Nanobody substitutions at the surface of a bacterial dCTP deaminase

The target, a dUMP-forming dCTP deaminase: MILSGKEIKKQVIKGSIAIDPFSDDQINPNSYNLRLHPDLLVYDNDVLDMREKNSASPLAIPENGLLLEPHKLYLGRTVERTSTDKYVPMLEGRSSVGRLGLFIHITAGFGDIGFDGFWTLEIFCVQPIRIYSGLEICQIFYHTIDGDFDLYRSKKYQSNKGVQPSMLYKDFEK

The starting nanobody (VHH): DVQLVESGGGLVQPGGSLRLSCAASESNYVRGSMAWYRQGPGEQRELVAVIRIGDRTEYADSVKGRFTISRDNAKNMVYLLMSNLRPEDTAVYYCNRPDEEPWGQGTQVTVSS

This is the structural model for those sequences.
Amino acid sequence: MILSGKEIKKQVIKGSIAIDPFSDDQINPNSYNLRLHPDLLVYDNDVLDMREKNSASPLAIPENGLLLEPHKLYLGRTVERTSTDKYVPMLEGRSSVGRLGLFIHITAGFGDIGFDGFWTLEIFCVQPIRIYSGLEICQIFYHTIDGDFDLYRSKKYQSNKGVQPSMLYKDFEK
Amino acid sequence: DVQLVESGGGLVQPGGSLRLSCAASESNYVRGSMAWYRQGPGEQRELVAVIRIGDRTEYADSVKGRFTISRDNAKNMVYLLMSNLRPEDTAVYYCNRPDEEPWGQGTQVTVSS
Repeated sequence: MILSGKEIKKQVIKGSIAIDPFSDDQINPNSYNLRLHPDLLVYDNDVLDMREKNSASPLAIPENGLLLEPHKLYLGRTVERTSTDKYVPMLEGRSSVGRLGLFIHITAGFGDIGFDGFWTLEIFCVQPIRIYSGLEICQIFYHTIDGDFDLYRSKKYQSNKGVQPSMLYKDFEK
Repeated sequence: DVQLVESGGGLVQPGGSLRLSCAASESNYVRGSMAWYRQGPGEQRELVAVIRIGDRTEYADSVKGRFTISRDNAKNMVYLLMSNLRPEDTAVYYCNRPDEEPWGQGTQVTVSS
């Protein structure tokens, strides 16, 4: 079952869900909107290799907006840090954002119970678009889970401090 | 069923300190998120502090800078160190996983002014 927006707020107040910072204005009927932080990463090379630690450089969204180029991957993060060890967190884009050809493909959109951190966002566009920080760029919603589960999992992205580039190269290391 | 036993409460003067303890009956129980709540006379139970799986801590604004939550996974214990206590901190204090049942009996903290 999916938690309503009112229930998400109740669980934040009771401590079973953390969303920090939290604002009533971002609550939807069955989700919570998350905002885009101004910090981005852009990979330095046009060709990425899944076996390599691909280097990336910081890029900040200025107050008057950043013009994104099509066919380029931008990594961003949410303003909000989230955590729960009771519910399955899920991220989705917003239709109004997608209708401008701005796609938020989140690699961990089906999140693990116990994740604590900022969400890294994979951002790309189909045509040039100016974006602004603080935009409610995606939404989080929470599922109940049935059955026993482990609270501990891979530490690649757990308790991150900011935008995280891919660590897939570690899957090729022995 | 897990049992949670709170202890370490008592009568203390304003500005004093107390350390509360919470013992869980099941091993590894305190490895998940753990929280301290309090309930004053005629009030609803309110969240005071949380320690998350990655040992990140969060505090209610009313206690930030004065209270410290910690745990010892090997001893299956959660602690709340309370400093610079005020009369408004008077309450029964409970530990639990966030928004879980059942609750223990709690431990009374009384700050006399």

Residues are numbered sequentially along each chain, with no antibody numbering scheme. All structures and binding effects here were computed, and would need experiments to confirm them.

The site on the target ran from a helix ending at K14, through the G15–I17 loop, onto strands bearing A18, D20, R81, S83, G114 and D116. It also took in loop residues D85, K86 and S159, and helical L151 and Y152.

In the starting nanobody, CDR1 residue R31 met target Y152, S33 hydrogen-bonded to target D85, and framework Y37 bonded to the target's K14 backbone. CDR2 supplied R52, I53 and R56, while CDR3 residues P98 and D99 lay along target K14–S16 and K86. Each mutant was made from the best design so far, the incumbent, and compared with it. Substitutions always refer to the nanobody.

Mutant 1. With I53F+R56G+P98V in place, predicted binding was far weaker than for the starting design. No reliable complex emerged, leaving only the old contacts as clues. I53 had rested against target D85, G114, L151 and Y152, and P98 against target G15 and S16. R56 had formed a salt bridge with target D116, though it also lay near the like-charged R81. Glycine removed that side chain and phenylalanine may have crowded its neighbours, but no single substitution could be blamed.

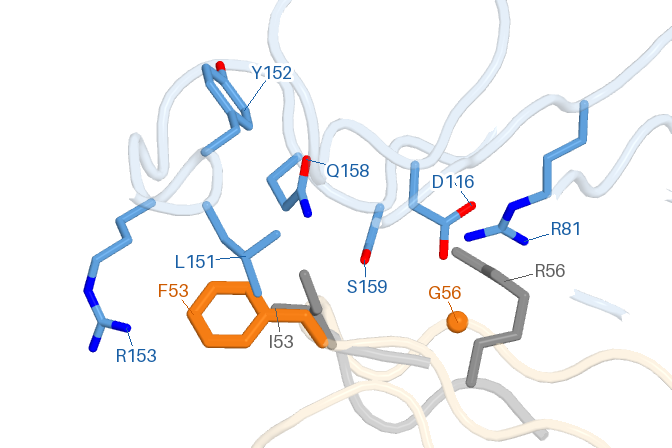
I53F and R56G near target R81, D116, L151 and Y152, with old side chains gray, new ones orange and target residues blue. These views use one predicted model apiece and draw its polar contacts as dashes; the description keeps to bonds found in a majority of the models.

Mutant 2. For S33T+G54K, the predicted effect on binding was favorable. T33 kept serine's hydrogen bonds to target D85, as expected of a residue that retains the hydroxyl and adds only a methyl group. In CDR2, G54 had grazed target S159, and K54 merely brushed Q158 and S159. Such similar contacts did not explain the gain. Both substitutions were carried into the new incumbent.

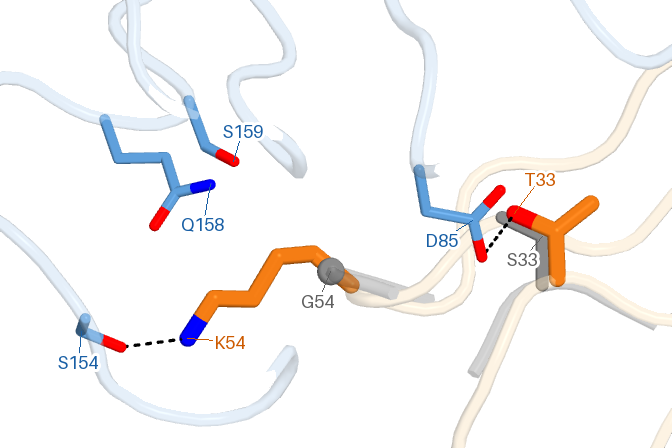
S33T and G54K with target D85, Q158 and S159.

Mutant 3. By the model's reckoning, R31M+D99E was a much weaker binder than the incumbent, and it could not be placed with confidence. R31 had leaned on target Y152. D99 had hydrogen-bonded to target Q11, formed salt bridges with K14 and K86, and bonded to K86 through the backbone. Glutamate keeps the charge but reaches farther, which might have upset this network, although R31M could also have been responsible.

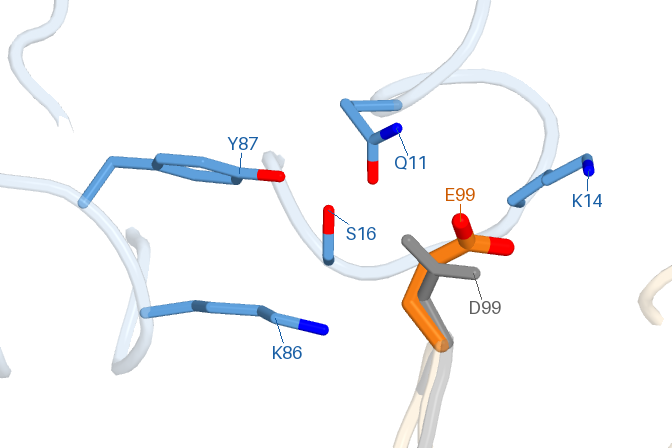
D99E among target Q11, K14 and K86.

Mutant 4. With N28G+E58K in place, predicted binding fell. In CDR2, E58 had only skimmed target A18, whereas K58 gained a salt bridge with target D20. In CDR1, however, G28 lost asparagine's faint touch on target Y152, and R31 also came off that ring. Perhaps glycine loosened the loop; in any case, an attractive new charge pair did not guarantee a better design.

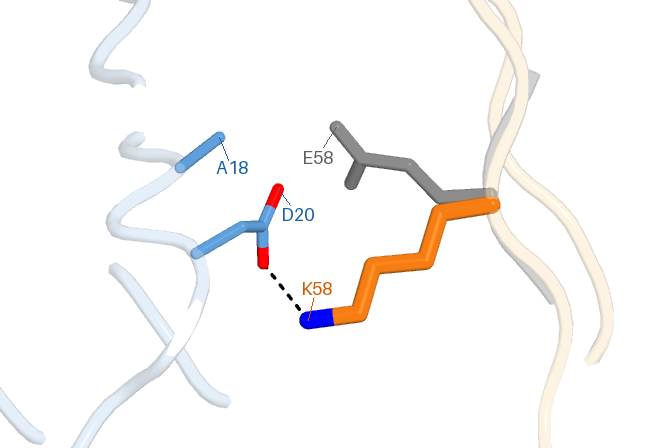
E58K beside target A18 and D20.

Mutant 5. After R52Y, the predicted affinity was much lower, and no dependable pose was found. R52 had hydrogen-bonded to the backbone of target G15. In this incumbent, a rigid ring apparently could not stand in for the long, flexible arginine, although the contacts did not show why.

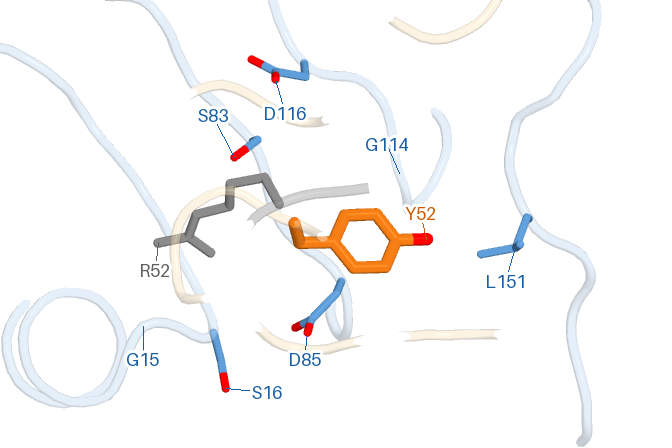
R52Y near target G15, S16, S83 and D85.

Mutant 6. With T33F+I53L+R56W in place, modelled binding was far weaker than for the incumbent. F33 spread over target G15, S16 and S83–D85, keeping the backbone bond to D85 but losing the hydroxyl's bond. L53 lay against target G114 and D116, where isoleucine had met D85 and L151. W56 gave up the D116 salt bridge and covered target A18, D20, R81 and S83. Elsewhere, R52 lost its bond to target G15 and D99 its salt bridge to K86. The bulky F33 may have displaced them, but it was not tested alone.

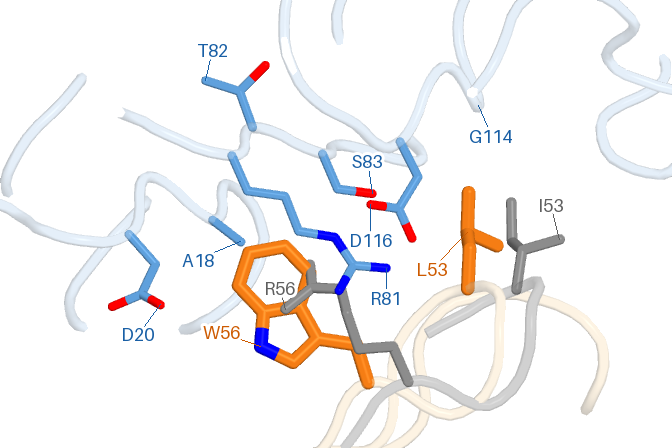
R56W and I53L with target A18, D20, R81, S83, G114 and D116.

Mutant 7. The computed effect of T33D+K54D+D99K was strongly unfavorable, with no credible complex. D33 put an acid where threonine had bonded to acidic target D85, and K99 put a base where aspartate had paired with target K14 and K86. Repulsion was plausible at both places. K54D also reversed a charge, though at a position that had hardly met the target.

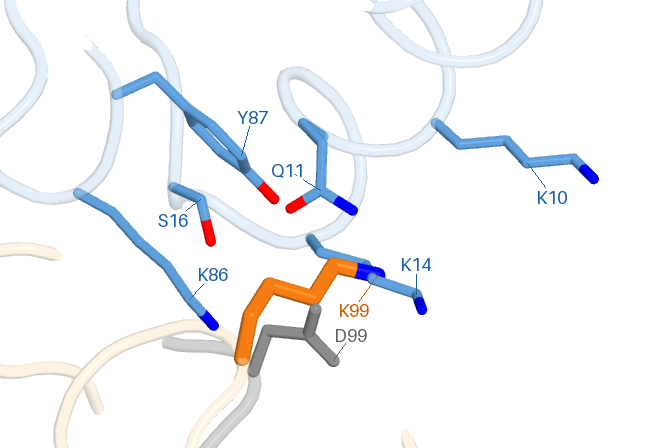
D99K near target Q11, K14 and K86, with the mutant laid onto the incumbent's pose.

Mutant 8. The model rated R31L+T33Y+D99E a far weaker binder than the incumbent and gave it no convincing pose. The substitutions disturbed the residues holding target Y152, D85 and the K14/K86 pair all at once. D99E had now featured in two large losses, but always with a change at R31, so its own cost remained unknown.

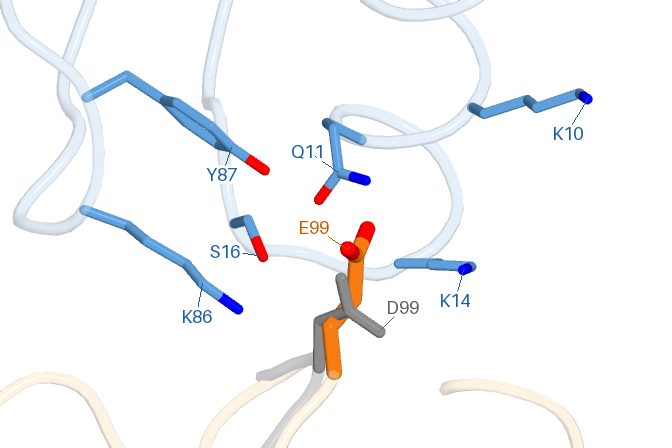
D99E near target Q11, K14 and K86, shown by overlaying the mutant on the incumbent's pose.

Mutant 9. With T33Y+I53Y in place, predicted binding dropped sharply, again without a trustworthy complex. Both original side chains had touched target D85, and I53 had also met L151. Two large rings probably overfilled this region. Tyrosine has a hydroxyl, but holds it much farther from the backbone than threonine does.

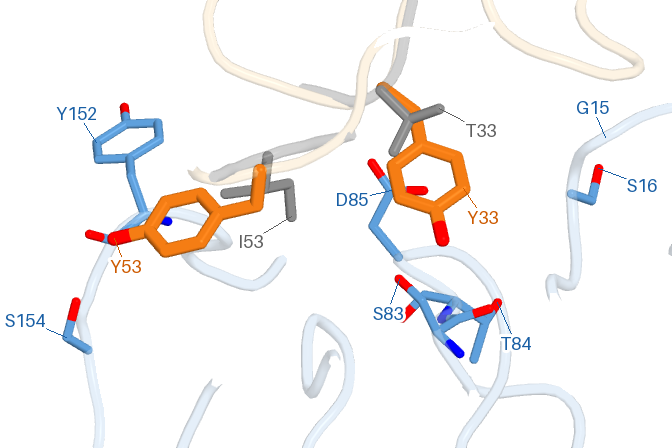
I53Y and T33Y around target S83, D85 and Y152, with the mutant superposed on the incumbent's pose.

Mutant 10. After I53L alone, the predicted affinity was higher. Isoleucine had touched target D85 and L151, while leucine settled against G114 and L151. The two are equally large and both hydrophobic, so moving the branch point outward presumably improved the fit. This mutant became the incumbent, showing that a substitution from a losing combination, here mutant 6, could still be useful.

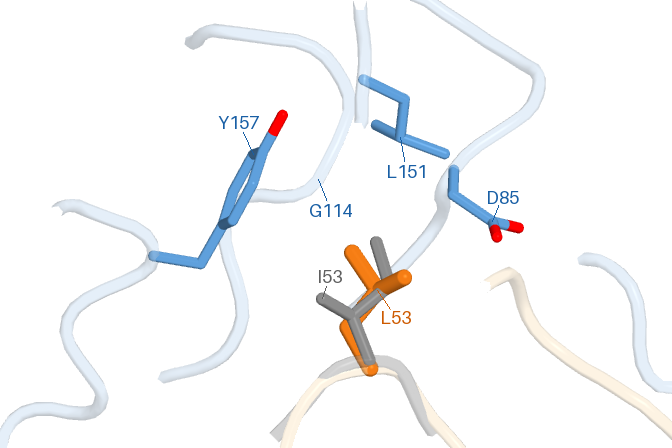
I53L with target D85, G114 and L151.

Mutant 11. With R52Y+R56W+E58L in place, predicted binding was stronger than for the incumbent. Y52 preserved arginine's bond to the target G15 backbone and its contact with A18, and added S83. W56 lay across target A18, D20, R81 and S83, giving up the D116 salt bridge but removing a positive charge beside R81. L58 reached target D20 without bringing glutamate's like charge. K54 gained contact with target D116, while D99 lost its salt bridge to K86.

Broad packing over the strands seemed to outweigh the lost charge pairs, and all three substitutions were kept. R52Y had fared badly in mutant 5, so its value apparently depended on its neighbours at 53, 56 or 58.

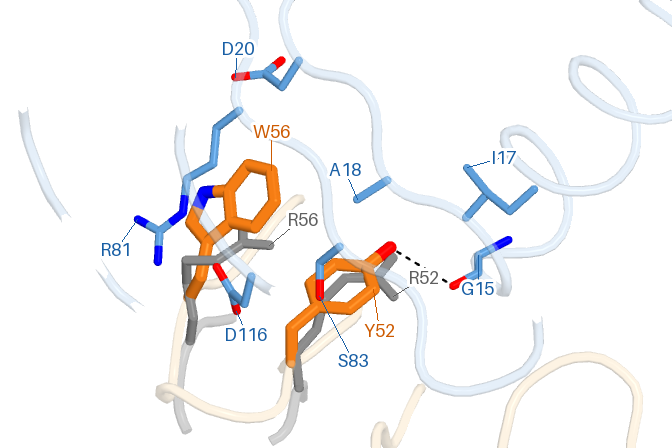
R56W and R52Y with target G15, A18, D20, R81 and S83.

Mutant 12. The reversion Y52R was predicted to be unfavorable for binding. Arginine still bonded to the target G15 backbone and touched A18, but no longer packed against S83. This isolated a contribution from tyrosine in the remodelled CDR2, possibly through that extra contact, and Y52 stayed.

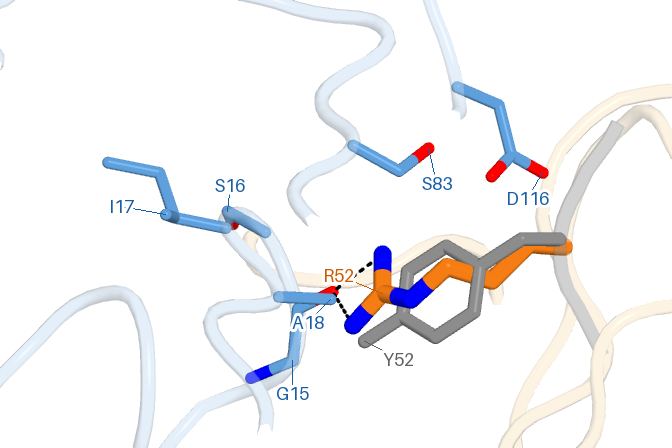
Y52R beside target G15, A18 and S83.

Mutant 13. By the model's estimate, P98L was a far weaker binder than the incumbent, with no well-defined pose. Proline had nestled against target G15 and S16. Leucine may have been too bulky for that close approach, or may have let CDR3 change shape.

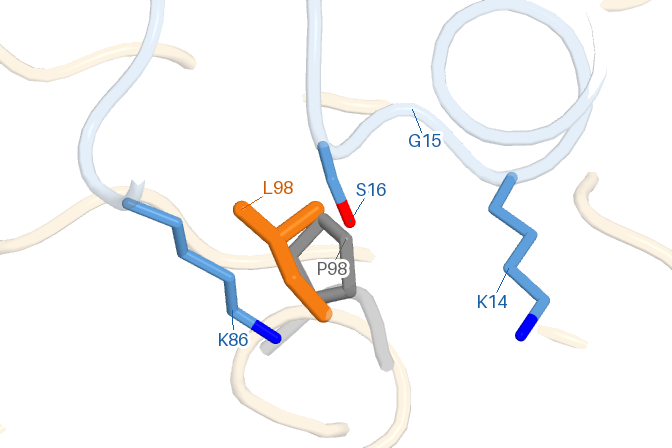
P98L near target K14, G15, S16 and K86.

Mutant 14. With T33H in place, computed binding fell steeply despite several new contacts. H33 bonded to target S83 and the G15 backbone and pressed against S83–D85, but lost threonine's side-chain bond to D85. K54, P98 and E100 gained contacts with target D116, S16 and K86, respectively. Meanwhile Y52 lost both G15 and S83, suggesting that histidine had taken over its partners at a net cost.

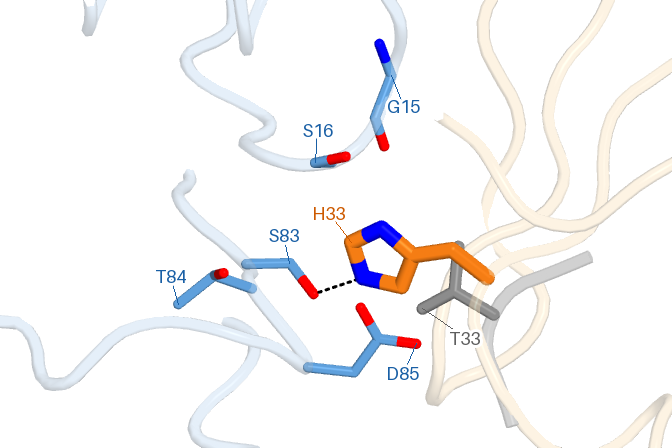
T33H among target G15, S83, T84 and D85.

Mutant 15. After L53I+P98N, the predicted affinity was about the same. I53 kept only target G114, dropping the contacts that leucine by now made with D85 and L151. N98 left target G15 but touched S16 and K86, hydrogen-bonding to D85 and, through the backbone, to S16. K54 gained a backbone bond to target D116, and D99 lost its own to K86. Since leucine had beaten isoleucine earlier, asparagine may have offset a loss, but it was not tested alone. The incumbent stood.

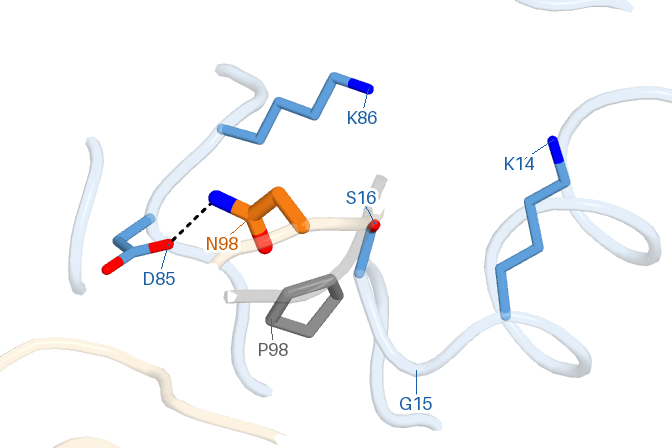
P98N with target G15, S16, D85 and K86.

The best design overall was mutant 11, carrying S33T+R52Y+I53L+G54K+R56W+E58L. It was predicted to bind far better than the start, although its modelled interface was only moderately certain.

Its sequence: DVQLVESGGGLVQPGGSLRLSCAASESNYVRGTMAWYRQGPGEQRELVAVIYLKDWTLYADSVKGRFTISRDNAKNMVYLLMSNLRPEDTAVYYCNRPDEEPWGQGTQVTVSS

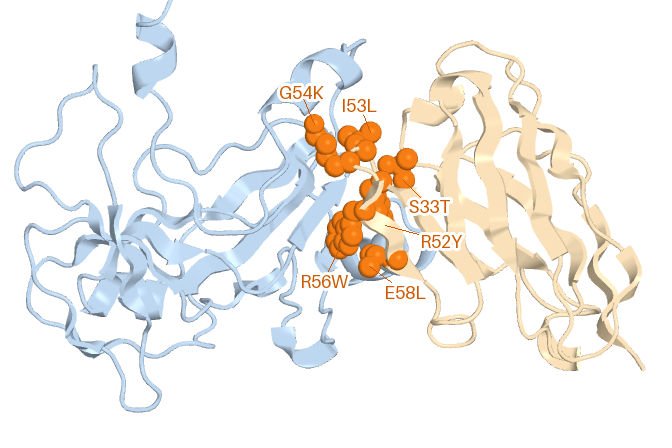
The final complex, with the target pale blue, the nanobody pale orange and side chains that differ from the start as orange spheres.

For this target, the predictions favored a small hydroxyl-bearing residue at nanobody position 33, facing target D85, and leucine at 53, against target G114 and L151. They favored Y52, W56 and L58 as a group, covering target A18, D20, R81 and S83, with Y52 also bonding to the G15 backbone. K54, beside target D116 and S159, was retained but never tested alone.

The best design also kept R31 on target Y152, Y37 at the K14 backbone, and the acidic D99 and E100 paired with target K14 and K86. Position 98 suited proline and perhaps asparagine. The predictions argued against rings at 33, leucine at 98, and tyrosine at 52 without its accompanying CDR2 changes. Less firmly, because these came only in combinations, they argued against rings at 53, an acid at 33, valine at 98, and replacing R31 or D99.